Scientist: A lone tryptophan sits on a helix at this site on NAD(P)H dehydrogenase (quinone) from Sphingobacteriaceae.

The target is: MEKKNILVINGHPDKESFNQLIADRYIDTAVSFGANVRSLMLGELDFDPNLKYGYRKRMELEPDLLMALDNILWSDHLVWVHPLWWWSYPAVMKGFIDRLFLPTIAFESREDGSYNKLFSGRTARIICTADTSEEDYIEQYKGSAFLQLKEGTLEFCGITPVYTTYLSPIYQVGKERLDHYLEIVSKTAEEDIHRLNMSK

The starting nanobody is: EVQLVESGGGLVQPGRSLTLSCAASGFTFSSSVMGWYRQAPGKQRELVAAIVRGLTYLIDSVRGRFTISRDNAKNSIYLQMNSLRPEDTALYYCARFEPISLKSPPKIYWGQGTQVTVSS

Predicted complex (target, then binder):
């Protein structure tokens, strides 16, 4: 049986954040169930997060972005870990997406106005940490980070299905609650690996 | 030991074509991120094209004129340069990106370069 390739992306800029502990727990669990795992800590990448010219003029892809692209293309399943900041994800993660999920890299226009989806054949999971309840996030704020990341970015580029995990609250909770979240992450990683192994 | 040997440069007239080759050894070729950079006199070295597995990326000034390709059987990458212009004059380098770790920056191995001169 061929091992599955998992890319774990921590979108939190701080490597000492709880998001890093989540990423580490997912990695450890996935390895224990036989996956090949790579990781990206977006706060550690050396790149310009500003798409300075939009689509008018191509910027050079920095070495770290070329290697991140290699990791995405290597993967069968992507895991995106991020906090919910301003009903979205951190600026460094938006910048990463803006600079790498470009035409001819992640998608390509056809003459008839449709798109080739260049990241097809991959699935994803989003693990979002927040203080706002999931009910309020969905009902009052339309699940806006998931609309942007799951539908508008990942699925648009062919990464599907995209599964979501929402962990709240995280501010000023006790260690027991945080440990429980990490157990949820472990179970979620196990489920993802089992599903990937059963799918071919 | 990683070795990158470029060839195919030369003096050509505007509008003509050249094919650059980079023969590689000393690493697992088929999974490596590789590219072509160029450096014109008095300018910084700039990325021209990259190949990441089967995906290619070219800068705007060469899109539609240049093509990057990889031949795993020959452990080589190529840069096909069509409709050459005087501003393409530069020393062209083959590059290989080695991900020793995902902490930045990755180590880049460079060839010695091959000169392309476009003039009438």
């Amino acid at each position: 049986m061929e091992k599955k390739n998992i890319l774990v992306i921590n979108g939190h800029p701080d490597k000492e954040s709880f998001n890093q502990l989540i990423a580490d727990r997912y990695i450890d669990t996935a390895v224990s169930f036989g996956a090949n795992v790579r990781s990206l800590m977006l706060g550690e990448l050396d790149f310009d997060p500003n798409l300075k010219y939009g689509y008018r003029k191509r910027m050079e892809l920095e070495p770290d972005l070329l290697m991140a692209l290699d990791n995405i293309l290597w993967s069968d399943h992507l895991v995106w870990v991020h906090p919910l900041w301003w009903w979205s994800y951190p600026a460094v993660m938006k910048g990463f997406i803006d600079r790498l999920f470009l035409p001819t890299i992640a998608f390509e226009s056809r003459e008839d106005g449709s798109y080739n989806k260049l990241f097809s054949g991959r699935t994803a999971r989003i693990i979002c940490t927040a203080d706002t309840s999931e009910e309020d996030y969905i009902e009052q704020y339309k699940g806006s980070a998931f609309l942007q990341l799951k539908e508008g970015t990942l699925e648009f580029c062919g990464i599907t299905p995209v599964y979501t995990t929402y962990l709240s609250p995280i501010y000023q909770v006790g260690k027991e609650r945080l440990d429980h979240y990490l157990e949820i992450v472990s179970k979620t990683a196990e489920e993802d690996i089992h599903r990937l192994n059963m799918s071919k | 030991e990683v070795q990158l040997v470029e060839s195919g440069g030369g003096l050509v007239q505007p509008g003509r074509s050249l094919t650059l080759s980079c023969a590689a050894s000393g690493f697992t070729f088929s999974s490596s991120v590789m590219g072509w950079y160029r450096q014109a006199p008095g300018k910084q070295r700039e990325l021209v094209a990259a190949i990441v597995r089967g995906l290619t990326y070219l800068i705007d000034s060469v899109r539609g004129r240049f093509t990057i390709s990889r031949d795993n059987a020959k452990n080589s990458i190529y840069l096909q340069m069509n409709s050459l212009r005087p501003e393409d004059t530069a020393l062209y380098y083959c590059a290989r990106f080695e991900p020793i770790s995902l902490k930045s920056p990755p180590k880049i191995y460079w060839g010695q370069g091959t000169q392309v001169t476009v003039s009438s």

How do they meet?

Colleague: Every structure and binding outcome here is predicted from a modeled interface, and none is measured. Numbering runs sequentially along each chain, without an antibody scheme. The binder's CDR loops cover the target helix running from Pro63 to that tryptophan, Trp74, while CDR2 and framework residues meet the target loop around Arg58. Each variant is compared with the parent sequence, the best design so far.

Scientist: Binder Lys103, in CDR3, has no steady target contact. What about lysine 103 to asparagine?

Colleague: The swap is predicted to be neutral, so lysine stays. Asparagine rests against target Met41, apparently adding little.

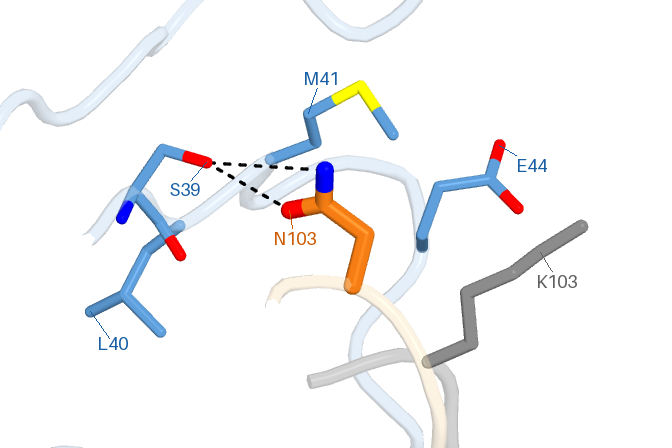
Lysine 103 to asparagine, with the old side chain gray, the new one orange, and target Ser39, Leu40, Met41 and Glu44 blue. In every panel, a dashed line is a polar contact in that particular model; the text counts only contacts that most of the models share.

Scientist: In the same loop, Ile108 touches target Pro63. How does isoleucine 108 to leucine fare?

Colleague: It ranks worse and is dropped. Leucine still touches Pro63, so the contacts don't explain the loss.

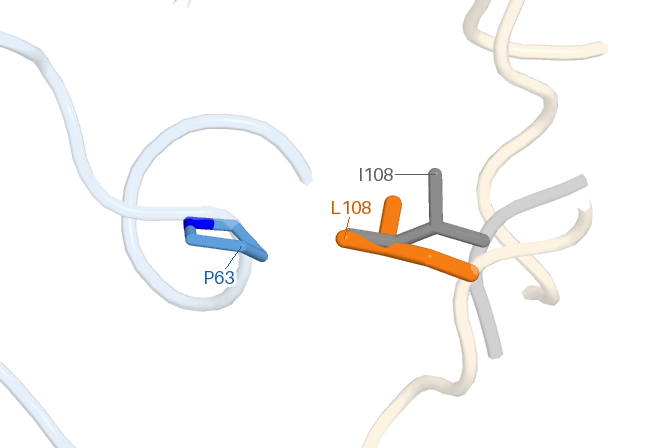
Isoleucine 108 to leucine, with target Pro63.

Scientist: CDR3's Phe97 lies against target Pro63, Leu66 and Met67. And phenylalanine 97 to leucine?

Colleague: Predicted affinity increases, and Leu97 enters the parent sequence. It keeps the same partners, although binder Pro106 loses touch with target Pro63. A smaller, aliphatic side chain may fit this hydrophobic helix face more comfortably than a rigid ring.

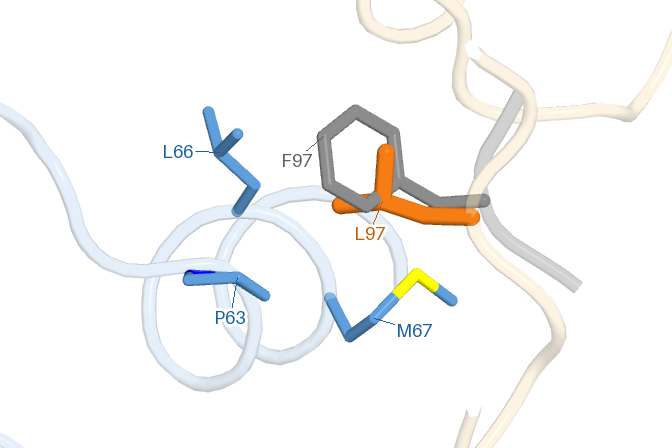
Phenylalanine 97 to leucine, with target Pro63, Leu66 and Met67.

Scientist: Binder Arg53, in CDR2, forms a salt bridge with target Asp70 and leans on Leu73 and Trp74, close to the target's like-charged Arg38. What does arginine 53 to tryptophan do?

Colleague: That variant ranks far lower, so arginine stays. Tryptophan hydrogen bonds to Asp70 and still meets Leu73 and Trp74, but the salt bridge disappears, and binder Leu55 leaves target Leu73. A neutral hydrogen bond probably cannot replace the charge pair.

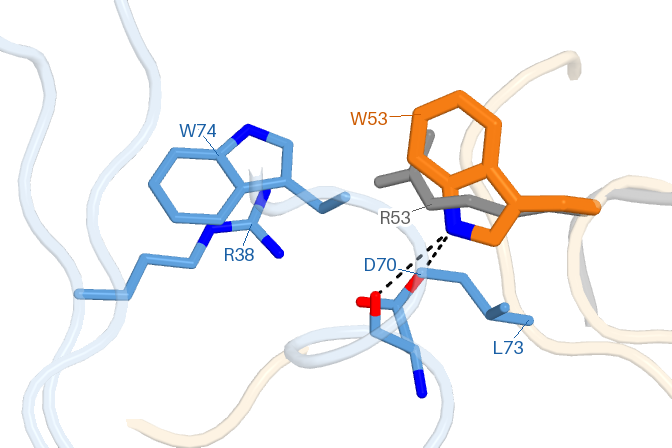
Arginine 53 to tryptophan, with target Arg38, Asp70, Leu73 and Trp74.

Scientist: Pro105 in CDR3 makes no lasting contact with the target. What about proline 105 to lysine?

Colleague: It is predicted to be beneficial and is carried forward. Lysine only grazes target Glu44, Asp46 and Asp64. These are all acidic, so longer-range attraction may help, as might freeing the backbone from proline's ring.

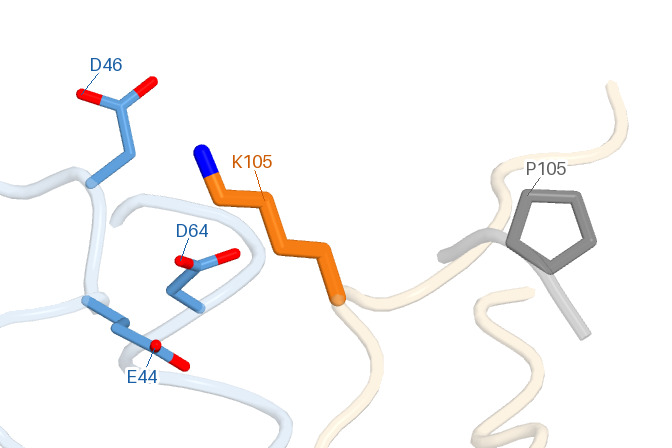
Proline 105 to lysine, with the old binder laid onto the new pose beside target Glu44, Asp46 and Asp64.

Scientist: CDR2's Ala50 sits against target Leu66. What happens with alanine 50 to valine?

Colleague: The ranking holds about level, and alanine remains. Valine also meets Leu66, while binder Val52 gains target Leu73 and binder Leu102 loses target Arg38. There seems to be room for a little extra bulk, but no reward for it.

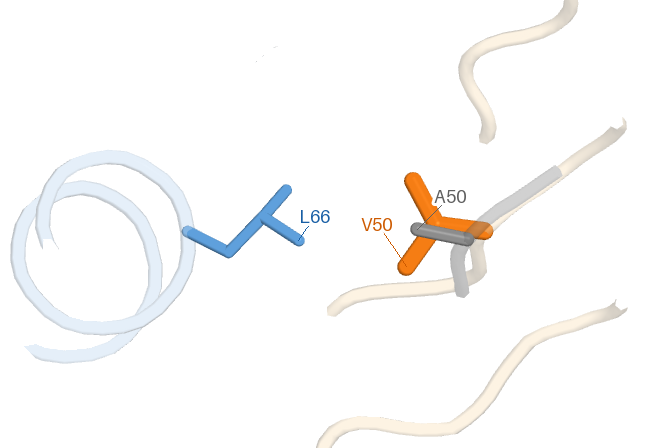
Alanine 50 to valine, with target Leu66.

Scientist: And alanine 50 to leucine, at that same contact with target Leu66?

Colleague: Predicted affinity decreases sharply, so the parent sequence stands. Leucine reaches target Pro63 as well as Leu66, and the binder shifts. Its Val52 trades target Leu69 and Asp70 for Leu66, its Tyr57 picks up target Glu62 and Pro63, and its Leu47 leaves target Glu60. Leucine likely exceeds the space that accommodates valine, pushing the interface out of register.

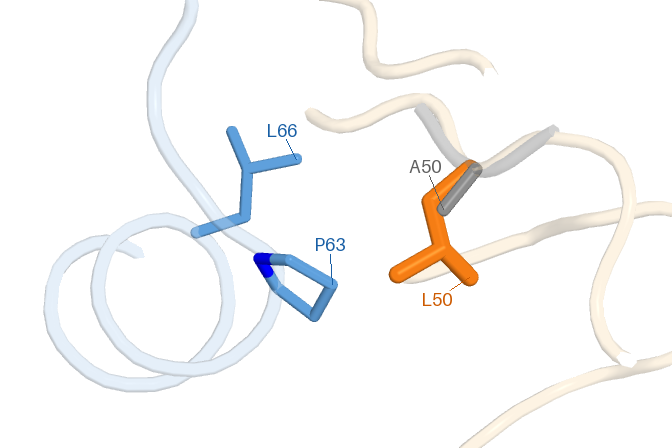
Alanine 50 to leucine, with the old binder laid onto the new pose beside target Pro63 and Leu66.

Scientist: Tyr57 in CDR2 contacts target Arg58, Leu61 and Ile105, and hydrogen bonds to the backbone of target Met59. How does tyrosine 57 to isoleucine rank?

Colleague: About the same, and tyrosine is retained. Isoleucine keeps only Leu61, and target Arg58 also loses its backbone bond from binder Leu58 and its contact with binder Arg63. The contacts don't explain why this costs so little.

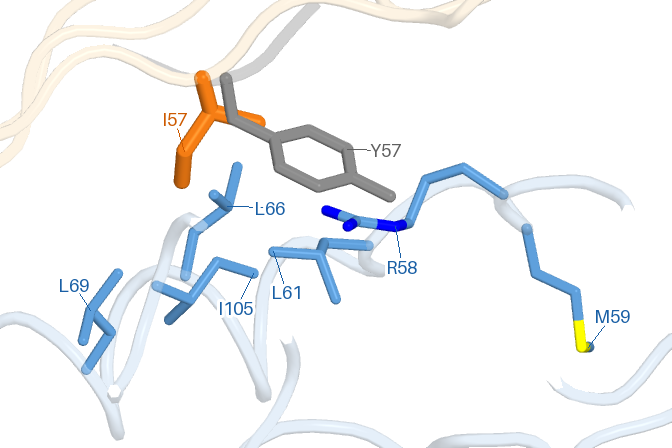
Tyrosine 57 to isoleucine, with target Arg58, Met59, Leu61 and Ile105 among the residues drawn.

Scientist: Binder Arg53 pairs with target Asp70 and touches Leu73 and Trp74. What about arginine 53 to threonine?

Colleague: It ranks far worse and is discarded. Threonine hydrogen bonds to Asp70 through both backbone and side chain and keeps Leu73, but loses Trp74 and the salt bridge. Binder Leu55 also lets go of target Ile105, and binder Tyr57 of target Arg58 and Met59. Both charge and reach probably matter here.

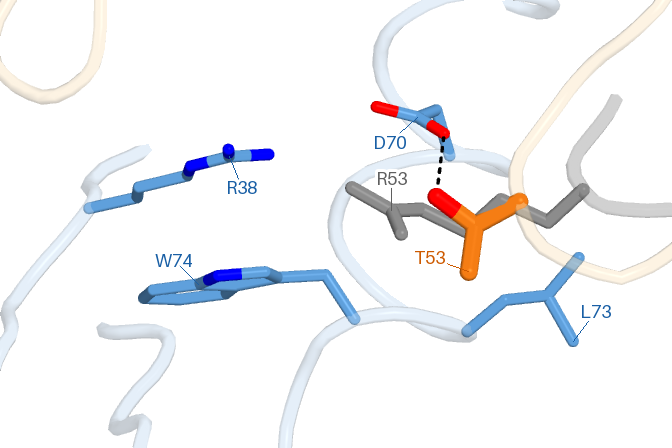
Arginine 53 to threonine, with target Arg38, Asp70, Leu73 and Trp74.

Scientist: In the current parent sequence, binder Lys103 just brushes target Gln20, Asp24 and Glu44. And lysine 103 to arginine?

Colleague: Predicted affinity is essentially unchanged, so lysine stays. Arginine finds no stable partner. Together with the asparagine result, that suggests a peripheral position.

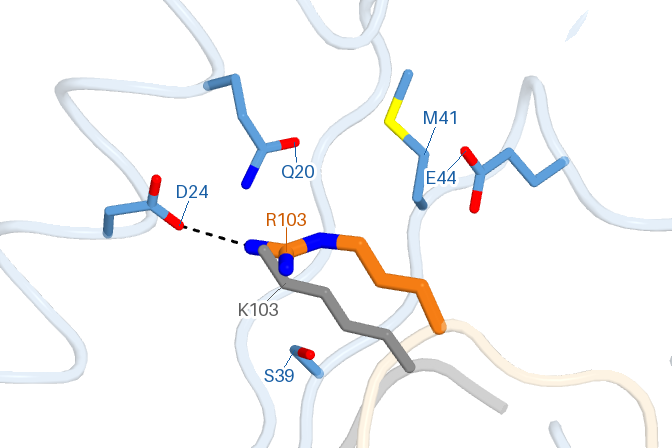
Lysine 103 to arginine, with target Gln20, Asp24, Ser39, Met41 and Glu44.

Scientist: The backbone of binder Leu58, in CDR2, hydrogen bonds to target Arg58. What does leucine 58 to histidine do?

Colleague: This swap is predicted to be neutral and isn't kept. The backbone bond survives. Binder Ser104 gains a bond to the backbone of target Met41, and binder Lys105 meets target Asp64. Meanwhile binder Asp60 loses its bond to target Arg58, and binder Leu97 and Leu102 lose target Met67 and Arg38, respectively. These changes may cancel out.

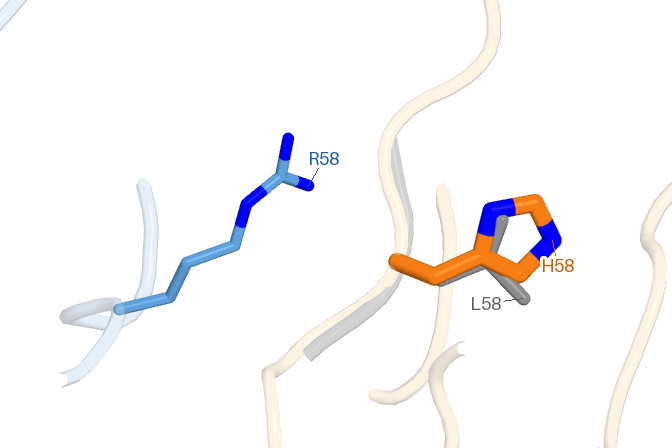
Leucine 58 to histidine, with target Arg58.

Scientist: CDR3's Pro106 now rests on target Pro63, Asp64 and Met67. How about proline 106 to threonine?

Colleague: The variant ranks higher and becomes the parent sequence. Threonine keeps Pro63 and Met67 and hydrogen bonds to Asp64 through backbone and side chain. Proline has neither a backbone NH nor a hydroxyl to offer a carboxylate, which likely explains the gain. Binder Ser104 also bonds to the backbone of target Met41 and touches target Leu45, while binder Leu102 leaves target Arg38.

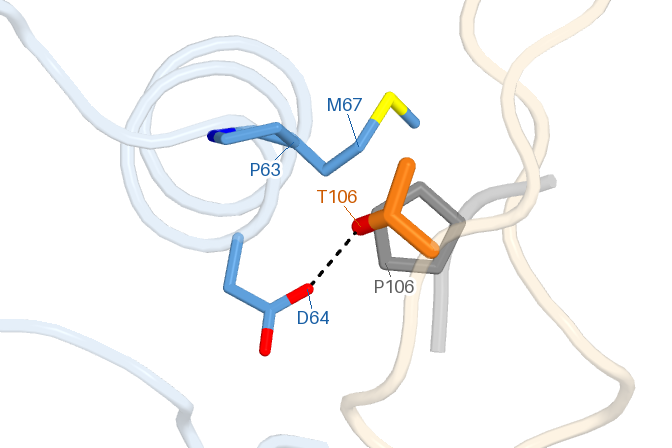
Proline 106 to threonine, with target Pro63, Asp64 and Met67.

Scientist: Binder Arg53 still lies near target Arg38, bridging to Asp70 and touching Leu73 and Trp74. What happens with arginine 53 to glutamate?

Colleague: Predicted affinity decreases, and arginine remains. Glutamate keeps only Leu73 and puts a negative charge beside Asp70. Removing the like-charge pairing with Arg38 apparently doesn't compensate.

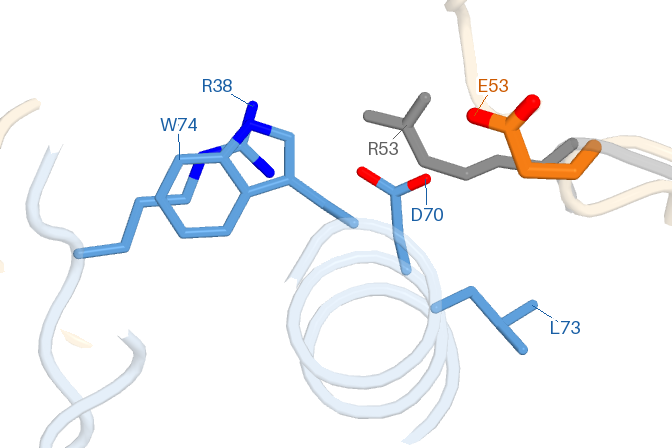
Arginine 53 to glutamate, with target Arg38, Asp70, Leu73 and Trp74.

Scientist: And leucine 58 to alanine, where the binder's backbone bonds to target Arg58?

Colleague: It ranks level with the parent sequence, which keeps leucine. That bond persists, although binder Asp60 loses its own to the Arg58 backbone. As with histidine, the side chain seems to matter little, probably because the main chain makes the contact.

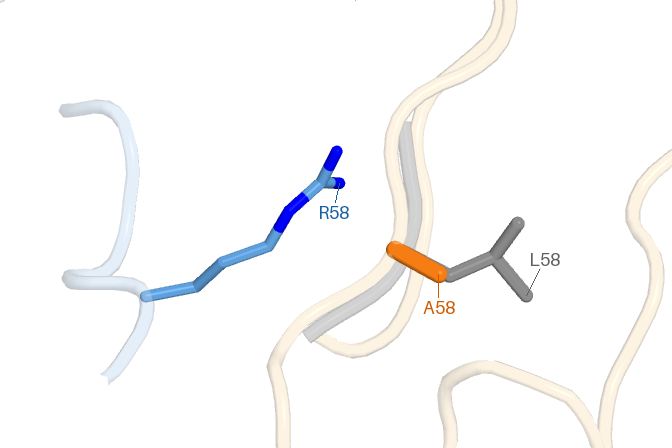
Leucine 58 to alanine, with target Arg58.

Scientist: Leu102 in CDR3 now has no consistent target partner. What about leucine 102 to serine?

Colleague: The prediction is neutral, so leucine stays. Serine has no partner either, presumably leaving the interface indifferent to the swap.

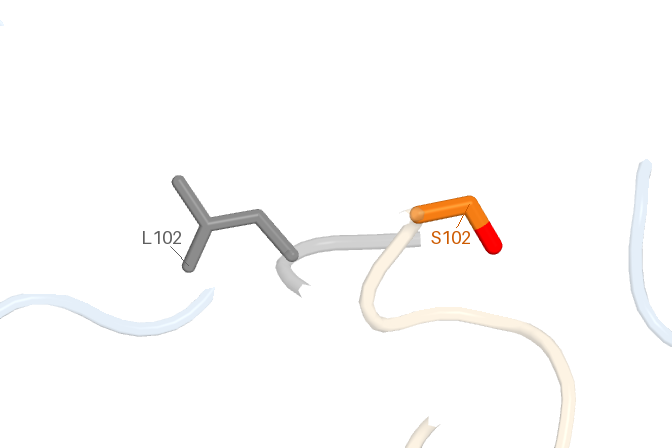
Leucine 102 to serine, with the old binder laid onto the new pose and no target residue close enough to draw.

Scientist: How does arginine 53 to tyrosine fare, given the arginine's salt bridge to target Asp70 and its contacts with Leu73 and Trp74?

Colleague: It is predicted to be deleterious and is left out. Tyrosine preserves Leu73 and Trp74 but not the salt bridge. Binder Leu55 loses target Leu69, and binder Leu58 and Arg63 lose their bond and packing, respectively, with target Arg58. The missing charge pair is common to every swap at this position and is the likeliest cause, though it doesn't explain why the losses differ in size.

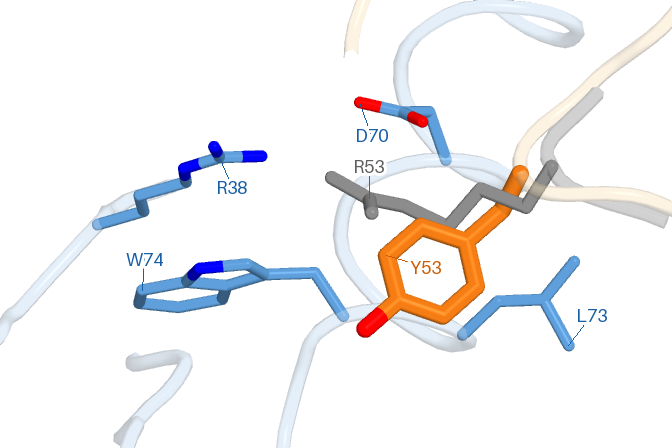
Arginine 53 to tyrosine, with target Arg38, Asp70, Leu73 and Trp74.

Scientist: Which design is best overall?

Colleague: The one combining phenylalanine 97 to leucine, proline 105 to lysine and proline 106 to threonine. It ranks far better than the start, and its interface is predicted with confidence.

Its sequence is: EVQLVESGGGLVQPGRSLTLSCAASGFTFSSSVMGWYRQAPGKQRELVAAIVRGLTYLIDSVRGRFTISRDNAKNSIYLQMNSLRPEDTALYYCARLEPISLKSKTKIYWGQGTQVTVSS

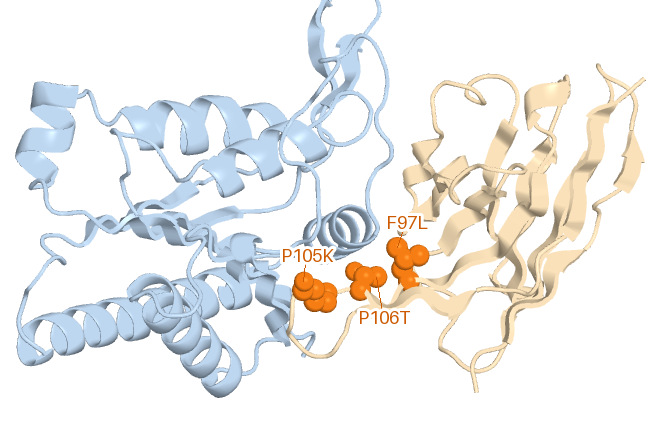
The final complex, with the target pale blue, the binder pale orange and the side chains that differ from the start as orange spheres.

Scientist: So what does this target want from a binder?

Colleague: The predictions favor arginine at binder position 53, pairing with target Asp70 while lying along Leu73 and Trp74. On the target's hydrophobic Pro63, Leu66 and Met67 patch, they favor a careful fit from the binder: leucine over phenylalanine at 97, isoleucine over leucine at 108, and a small alanine or valine at 50. Near the target's acidic Glu44 and Asp64, they prefer binder lysine at 105 and hydrogen-donating threonine at 106 to prolines.

Binder positions 57, 58, 102 and 103 tolerate the swaps tried without predicted gain. What the predictions advise against is giving up the salt bridge at 53, even for an aromatic ring or new hydrogen bonds, and crowding position 50 with a side chain as large as leucine.